Reading the interface of a minibinder against a luciferase-like monooxygenase

The target is a luciferase-like monooxygenase from Neorhizobium sp. S3-V5DH, or possibly one domain of it: MLLGAALTKQTAAWIGEWADGMVTVRKPMNEMKQMLEAFRTSGGAKKPLALQVQVSWAPTIDEARMAAWHEWRNAAVKPDLLAELKTPAEFDAASREVTLEEIDNFIPLITRGTELFDLVEECAACGFEEVYIHNVSRDQHGFMRFVAEQMFRPELRNG

The starting design is a minibinder of 92 residues: MRLRRVRSVEAAPAEPGEEVYYIEVRGRDGRRAKLEVSLGGRRKVVVETSERLSRESLEELAELWDELADEYLERARREGRRARVTIVYEID

A model of the two together, with the target as the first chain:
Amino acid sequence: MLLGAALTKQTAAWIGEWADGMVTVRKPMNEMKQMLEAFRTSGGAKKPLALQVQVSWAPTIDEARMAAWHEWRNAAVKPDLLAELKTPAEFDAASREVTLEEIDNFIPLITRGTELFDLVEECAACGFEEVYIHNVSRDQHGFMRFVAEQMFRPELRNG
Amino acid sequence: MRLRRVRSVEAAPAEPGEEVYYIEVRGRDGRRAKLEVSLGGRRKVVVETSERLSRESLEELAELWDELADEYLERARREGRRARVTIVYEID
């Protein structure tokens, strides 16, 4: 099985022609829907979908928001993105246009178990059968404790 | 500190209505923790660390997860739910 990786709807359409499924990263819902439509209409209508999601977990929403915003800026500078083809000026302008108020459109903020489960259900509703979750905040140990405690509580999975 | 190795068991696919947890705590290369949950054979959620954890953190997670898994399995049994938990520890 060969999953094609796509970051744009153009690539998603191309991958739909030959791949056994698609893996992508979470984007604002409007862009996500356009990518999914492109993949499905080009030959991927019944092929599996996987989503990579970065979340920002912290005990408080303000901490989670700040961590998400810092990660967004740092990720926009890293050389492993397709954005590497952009000039430094274009890159700086793009990163500065994402505000604190907009950051949760790109990196969901998690402080409670219900928020984690709602995110998973949202992804499933879009058709993603596999969801890969990574935390961008500093406290990876605390995040993994939080996840374990929430995932073993079935009452929260139904809420 | 050395954790007791838990022998890896082959994971069977989740059956409809079955909750399957697969947990890895690895201390060698990568020093990461991973929790994978298969829900009814149709959904898979994978959560893993994006950075290396200290040996102490991995050991604490392993102990916590082992305790939580035991509590969860006992509760699932009492409620008539089918569940399986596999935990792999590879910490030197």
């Amino acid at each position: 099985m060969l999953l094609g990786a796509a970051l744009t709807k153009q690539t998603a359409a191309w991958i739909g022609e030959w791949a056994d499924g698609m893996v992508t990263v979470r984007k604002p819902m409007n862009e996500m829907k356009q990518m999914l439509e492109a993949f499905r209409t080009s030959g991927g209508a019944k092929k599996p979908l996987a989503l990579q999601v970065q979340v920002s977990w912290a005990p408080t929403i303000d901490e989670a928001r700040m961590a998400a915003w810092h990660e967004w800026r740092n990720a926009a500078v890293k050389p492993d993105l397709l954005a590497e083809l952009k000039t430094p000026a274009e890159f700086d302008a793009a990163s500065r246009e994402v505000t604190l108020e907009e950051i949760d459109n790109f990196i969901p903020l998690i402080t409670r178990g219900t928020e984690l489960f709602d995110l998973v259900e949202e992804c499933a509703a879009c058709g993603f059968e596999e969801v890969y979750i990574h935390n961008v905040s500093r406290d990876q140990h605390g995040f993994m404790r939080f996840v374990a405690e929430q995932m073993f509580r079935p009452e929260l999975r139904n809420g | 500190m050395r954790l007791r190795r838990v022998r890896s068991v082959e994971a069977a696919p989740a059956e409809p209505g079955e909750e399957v947890y697969y947990i890895e705590v690895r201390g060698r290369d990568g020093r990461r923790a991973k929790l994978e949950v298969s829900l009814g054979g149709r959904r898979k959620v994978v959560v893993e660390t994006s950075e290396r954890l200290s040996r102490e953190s991995l050991e604490e997670l392993a102990e916590l997860w082992d305790e939580l898994a035991d509590e969860y399995l006992e509760r699932a049994r009492r409620e008539g739910r089918r569940a399986r938990v596999t935990i792999v520890y590879e910490i030197d």

The site combines the edge of a target strand, Glu130 to Asn135, with a helical surface running from Gln140 to Arg157. The binder's third strand pairs with that edge through backbone hydrogen bonds, while its helix and first two strands lie against the helical surface, including the nonpolar Met144, Ala148, Met151 and Phe152. All structures here are computed, and the effects on binding are estimates that no experiment has tested.

Each step mutates the best design so far and is compared with it. Mutated residues always belong to the binder, and the residues they contact belong to the target.

What does Trp65→Phe do in the binder's helix? Result: it is expected to enhance affinity. Both rings rest against the target's Met144 and Ala148, so the local contacts do not explain the gain, though the smaller, wholly nonpolar ring may fit more comfortably. Elsewhere, the binder's Arg42 gains a salt bridge to Glu129. Phe65 is carried forward.

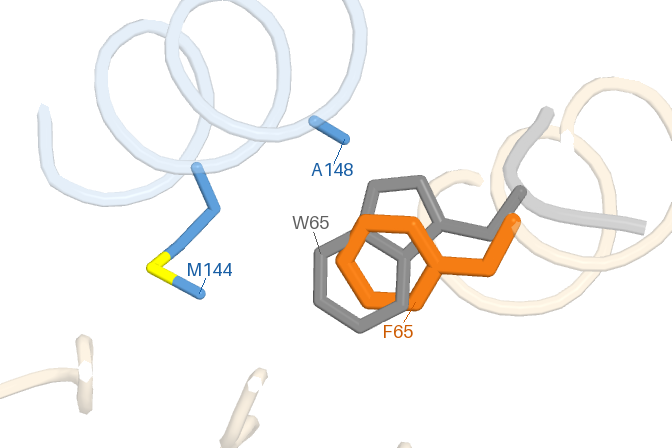
Trp65→Phe beside the target's Met144 and Ala148, with the old side chain in gray, the new one in orange and target residues in blue. The close-ups each come from a single predicted structure, whose polar contacts are dashed; some don't hold up in repeat predictions, and the text doesn't count them.

What happens when Val9→Leu in a loop joins Lys34→Arg and Leu35→Ile in the second strand? Result: the combination is predicted to be advantageous. Position 9 has no stable target contact, and position 34 only grazes Met144 with either side chain. Leu35 lay against Ala148 and Met151, whereas Ile35 lies against Met144 and Ala148. The binder's Phe65 gives up Met144, and its Arg75 regains a salt bridge to Glu155. Isoleucine generally suits strands, but no single mutation can take the credit. All three stay in the best design so far.

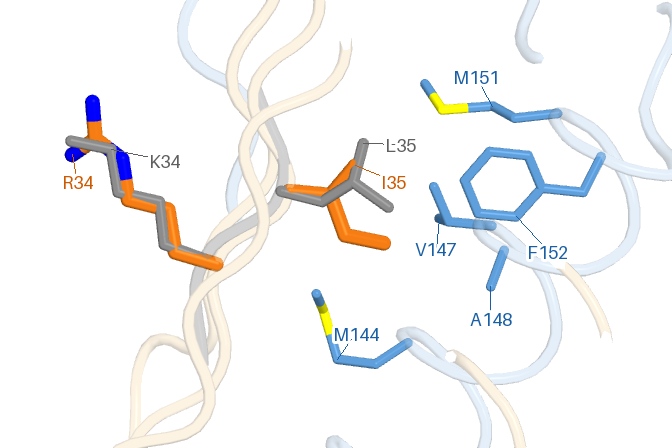
Leu35→Ile and Lys34→Arg, shown with the target's Met144, Val147, Ala148, Met151 and Phe152.

How does Leu68→Phe fare in the helix? Result: it is expected to reduce affinity. Leucine reaches Ala148, Glu149, Phe152 and Arg153, and phenylalanine keeps all but Arg153. A flat, rigid ring probably follows this surface less well, despite being larger. Leu68 stays.

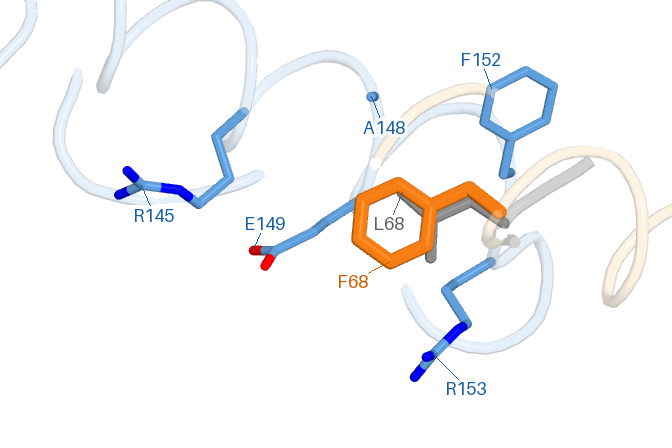
Leu68→Phe among the target's Arg145, Ala148, Glu149, Phe152 and Arg153.

What about Ile23→Leu in the first strand, Arg43→Leu in the third and Arg55→Leu in the helix? Result: together they are expected to hurt. Position 23 still touches Phe152, and position 55 remains out of contact. Arg43 only skimmed Val120, Glu121, Ala124 and Glu129, while Leu43 settles against Glu129. The binder's Arg42 loses its hold on that glutamate, although its Lys44 gains a salt bridge to Glu130. These exchanges point to no clear cause, and the set is dropped.

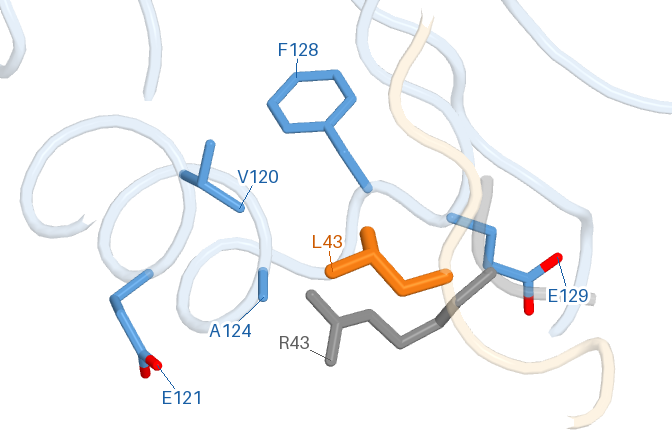
Arg43→Leu near the target's Val120, Glu121, Ala124, Phe128 and Glu129.

What comes of Ala12→Pro in a loop, Ser38→Arg in the second strand and Asp70→Glu in the helix? Result: they are predicted to be tolerated, with little change either way. None of these positions has a lasting target contact before or after, which probably explains the indifference. They are not adopted.

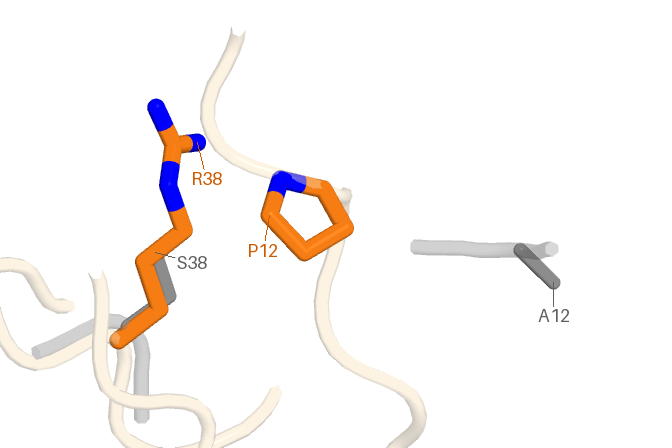
Ala12→Pro and Ser38→Arg, with the old binder laid onto the new pose and no target residue near enough to be drawn.

How do Ile35→Tyr, Glu48→Asp and Val85→Phe, each in a different strand, act together? Result: a large loss of affinity is expected. Tyr35 adds Val147 and Met151 to its neighbors, Phe85 meets the Phe152 that valine hardly reached, and Asp48 keeps the backbone pairing with Ile133. However, the binder's Ser50 loses its contact with His134 and a backbone hydrogen bond to Gln140. The new rings may crowd the interface and shift the binder, though blame cannot be assigned to one mutation. None is kept.

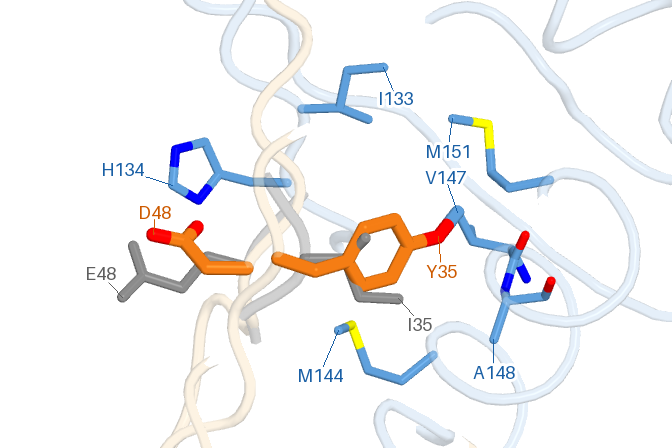
Ile35→Tyr and Glu48→Asp, shown with the target's Ile133, His134, Met144, Val147, Ala148 and Met151.

What does Glu48→Leu do by itself at the end of the third strand? Result: this mutation is predicted to be damaging. The hydrogen bonding to Ile133 survives, as it uses the backbone, and leucine finds no new partner. Elsewhere, the binder's Phe65 picks up Met144 and its Arg42 packs less against Glu129. The contacts leave the loss largely unexplained, and Glu48 remains.

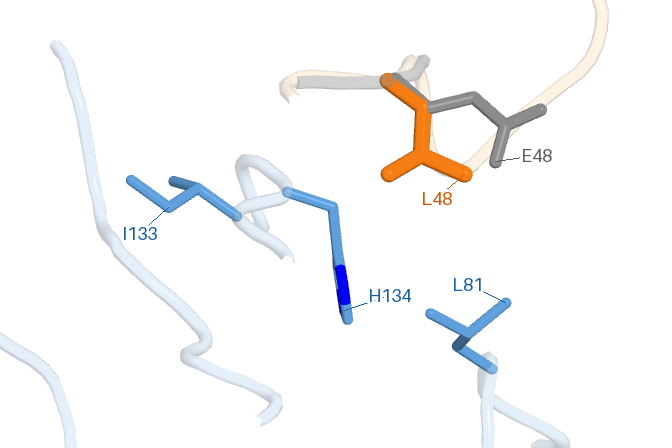
Glu48→Leu near the target's Leu81, Ile133 and His134.

And if Ala12→Pro and Arg43→Leu come with Leu39→Phe in the second strand? Result: affinity is expected to stay about the same. Positions 12 and 39 make no consistent target contact, and Leu43 lies against Ala124 and Glu129. Again the binder's Arg42 loses its salt bridge to Glu129 as its Lys44 gains one to Glu130. That exchange can evidently occur without a net predicted cost, so Leu43 is a doubtful explanation for the earlier loss. The best design so far is unchanged.

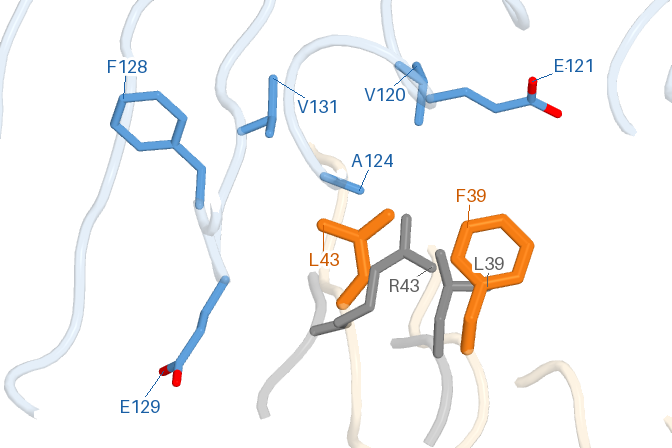
Arg43→Leu and Leu39→Phe, shown with the target's Val120, Glu121, Ala124, Phe128, Glu129 and Val131.

What follows from Glu19→Lys in the first strand, Arg34→Lys in the second and Glu51→Ala in a loop? Result: the trio is predicted to be tolerated, without a gain. Glu19 had only a faint contact with Arg157, which lysine lacks. Positions 34 and 51 still just brush Met144 and Gln140, respectively, and the binder's Ala33 slips off Met144. Such marginal contacts seem to matter little, even when a charge is reversed. These mutations are left behind.

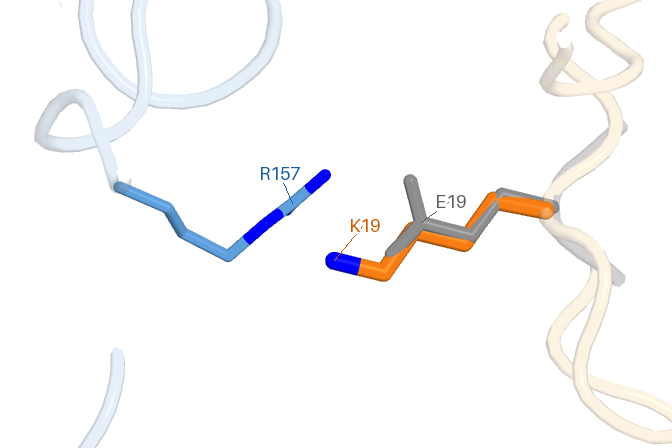
Glu19→Lys beside the target's Arg157.

How does the first strand take Tyr21→Leu? Result: affinity is expected to fall. Tyrosine spans Met151 and Phe152, but leucine reaches only Phe152, and the binder's Arg75 loses its salt bridge to Glu155. The long aromatic side chain likely covers nonpolar surface that a shorter one leaves open. Tyr21 is retained.

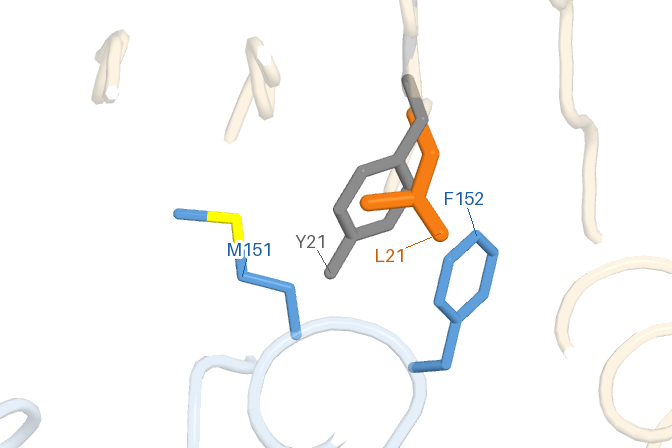
Tyr21→Leu against the target's Met151 and Phe152.

What is the joint effect of Arg43→Lys in the third strand, Leu53→Phe in the loop after it and Leu68→Ile in the helix? Result: they are predicted to be highly damaging. Lys43 gains a salt bridge to Glu121 and contact with Val120 and Ala124, while Phe53 extends from Gln140 to His141. On the other side of the balance, Ile68 loses Arg153, as phenylalanine did, and the binder's Arg42 and Ser50 lose Glu129 and His134, respectively. Position 68 is a plausible suspect, but it is not isolated here. The set is discarded.

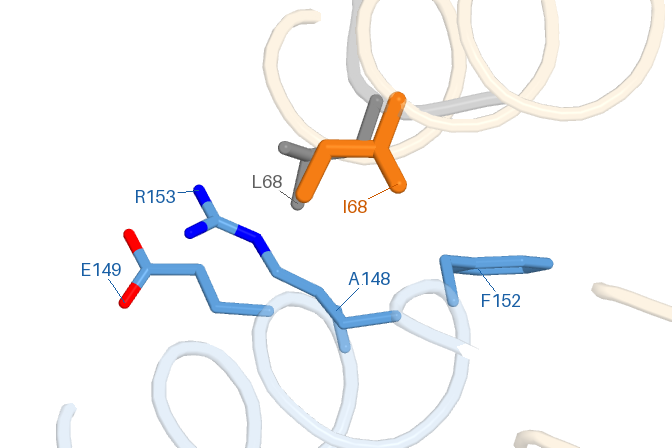
Leu68→Ile with the target's Ala148, Glu149, Phe152 and Arg153.

What does Phe65→Met bring to the helix? Result: it is expected to hurt. Both side chains touch Ala148, so the contacts again give no explanation. With tryptophan and methionine both behind phenylalanine, one inference is that this space favors a rigid ring of moderate size. Phe65 stays.

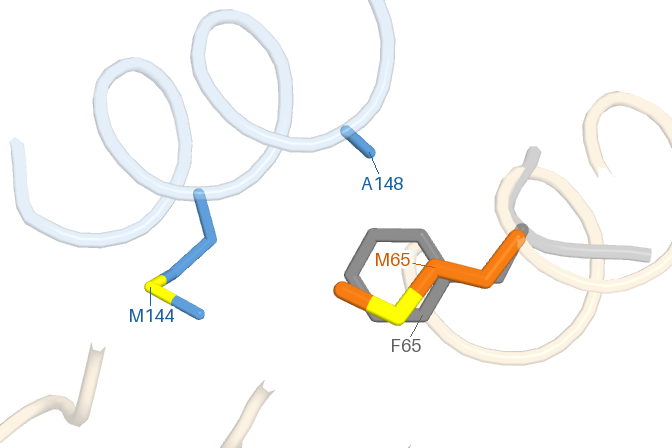
Phe65→Met next to the target's Met144 and Ala148.

How does the design respond to Tyr21→His, Leu53→Asn and, in the helix, Leu61→Ile? Result: the three are expected to reduce affinity sharply. His21 loses Met151, Asn53 scarcely reaches the Gln140 that leucine lay against, and Ile61 keeps His141 and Met144 but loses Arg145. The binder's Glu48 gains a hydrogen bond to His134. Packing thins at every mutated position, so any of them could contribute. None is carried forward.

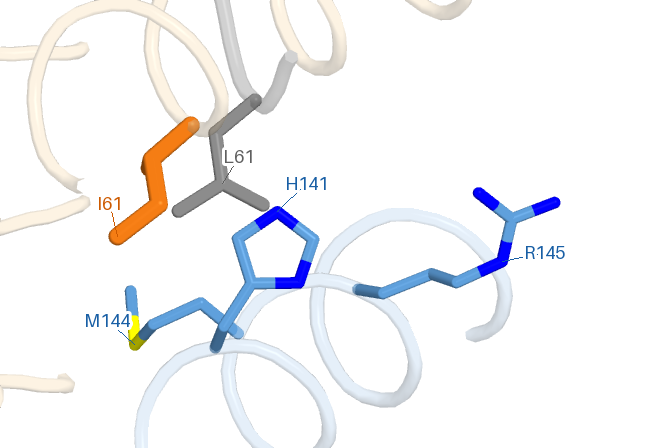
Leu61→Ile beside the target's His141, Met144 and Arg145.

What about Arg42→Ala in a loop, with Leu68→Arg and Glu71→Asp in the helix? Result: a steep drop in affinity is predicted. Ala42 cannot bridge to Glu129, and the shorter Asp71 loses the salt bridge to Arg153. Arg68 forms its own salt bridge with Glu149 and keeps Phe152, but leaves Ala148 and Arg153. The new charge pair apparently cannot repay the combined losses, and the mutations are set aside.

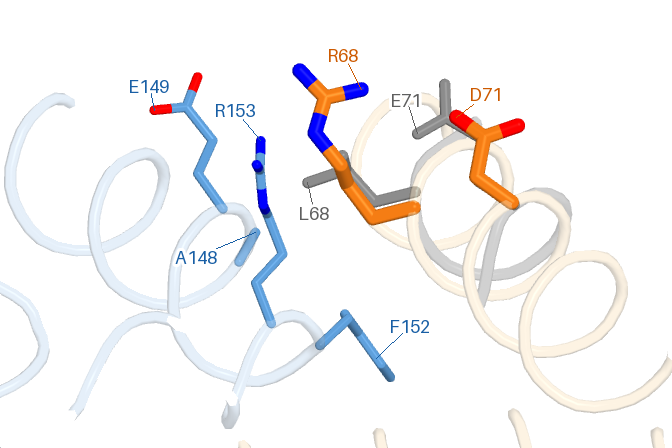
Leu68→Arg and Glu71→Asp, shown with the target's Ala148, Glu149, Phe152 and Arg153.

What happens with Arg43→Leu, Glu48→Met and, in the helix, Tyr72→Ala? Result: this group is expected to hurt considerably. Leu43 brings the familiar exchange of salt bridges, and Met48 keeps its backbone pairing while adding contact with His134. Ala72 hardly reaches Phe152, which tyrosine covered, and the binder's Tyr21 loses Met151. Uncovering this nonpolar patch is a likely cost, although replacing Glu48 may also contribute. The group is not kept.

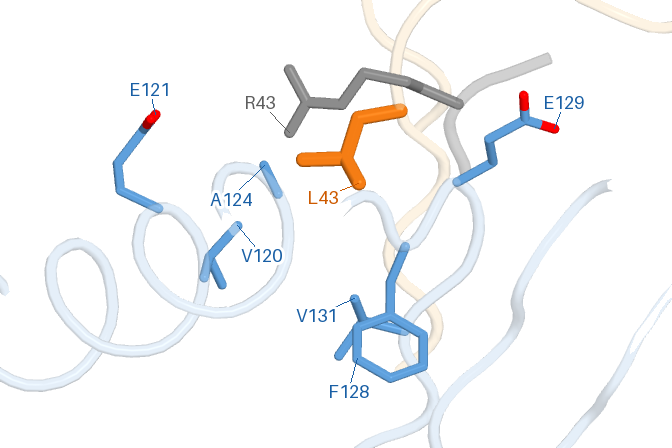
Arg43→Leu with the target's Val120, Glu121, Ala124, Phe128, Glu129 and Val131.

How does Leu68→Glu fare alone? Result: it is predicted to be severely damaging. Glutamate still touches Glu149 and Phe152 but loses Ala148 and Arg153, and it puts a negative charge beside the negative Glu149. The binder's Glu71 also loses its salt bridge to Arg153. Repulsion probably adds to a poorer fit, since every replacement for leucine, charged or not, has given up some of its reach. Leu68 remains.

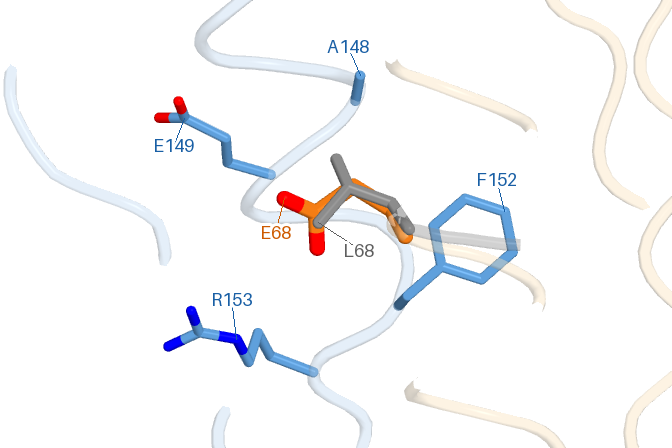
Leu68→Glu among the target's Ala148, Glu149, Phe152 and Arg153.

What does Ile35→Trp do in the second strand? Result: it is expected to reduce affinity greatly. Tryptophan keeps Met144 and Ala148 and spreads onto Val147, Met151 and Phe152. Touching more of the target need not mean fitting it better: the bulky ring may wedge into a space suited to a smaller side chain, which would also agree with the design carrying Tyr35. Ile35 stays.

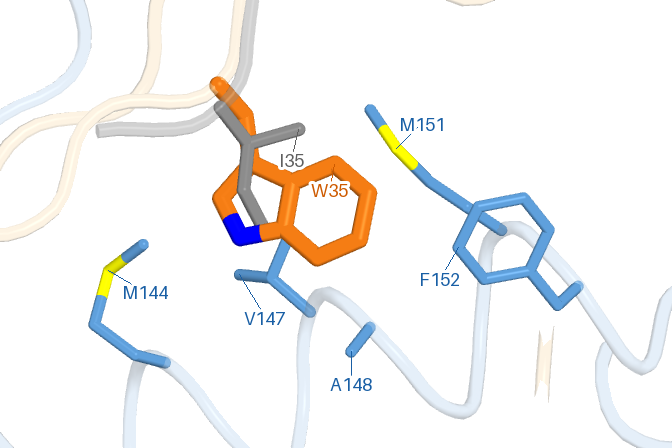
Ile35→Trp against the target's Met144, Val147, Ala148, Met151 and Phe152.

What is the effect of Leu61→Ile on its own? Result: the mutation is predicted to be very damaging. Isoleucine again holds His141 and Met144 but misses Arg145, and the binder's Ser50 loses a backbone hydrogen bond to Gln140. New hydrogen bonds from the binder's Tyr21 to Arg157 and Glu60 to His141 do not appear to compensate. Isoleucine branches closer to the backbone, which likely shortens its reach and suits the helix less well. This mutation could by itself account for much of the earlier loss alongside His21 and Asn53. Leu61 is retained.

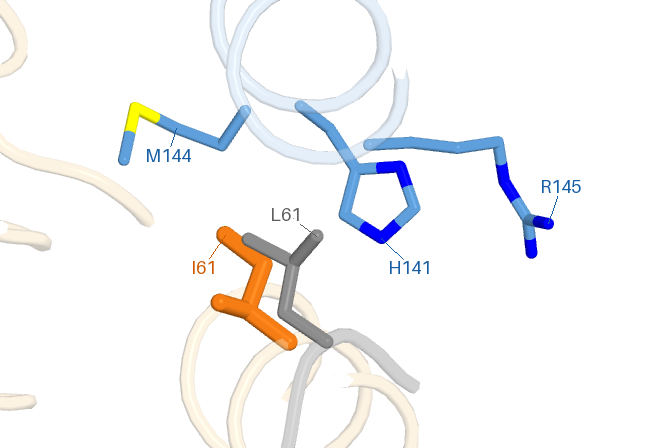
Leu61→Ile with the target's His141, Met144 and Arg145.

The best design overall comes from the second step and carries Val9→Leu, Lys34→Arg, Leu35→Ile and Trp65→Phe. It is expected to bind far better than the starting design, and its interface is modeled with confidence.

Its sequence is: MRLRRVRSLEAAPAEPGEEVYYIEVRGRDGRRARIEVSLGGRRKVVVETSERLSRESLEELAELFDELADEYLERARREGRRARVTIVYEID

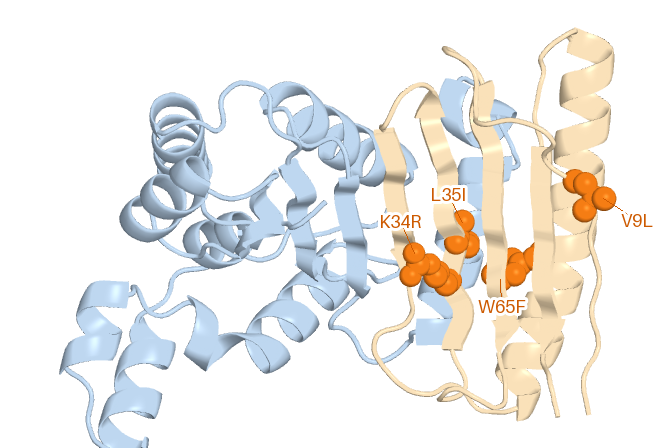
The whole final complex, with the target in pale blue, the binder in pale orange and side chains that differ from the start as orange spheres.

So what does this target want from a binder? The predicted interface rests on binder residues 44 to 48 pairing with the target's backbone at Glu129, Val131 and Ile133, with the binder's Val47 tucked against Ile133, Phe143, Met144 and Val147, and its Ser50 hydrogen bonding to Asn135 and Gln140. Along the target's helical surface, the predictions favor closely fitted nonpolar side chains on the binder: leucine at 61 and 68, phenylalanine at 65, and a compact residue such as isoleucine at 35. They favor tyrosine at 21 over Met151 and Phe152 and, less certainly, at 72 over Phe152. Glutamate is preferred to leucine at 48.

Salt bridges from the binder's Arg42, Glu71 and Arg75 line the rim, though the one from Arg42 appears exchangeable. The predictions argue against bulky rings at 35, a ring or a charge at 68, isoleucine at 61 and shorter side chains at 21. Throughout, they favor a good fit over simply adding contacts.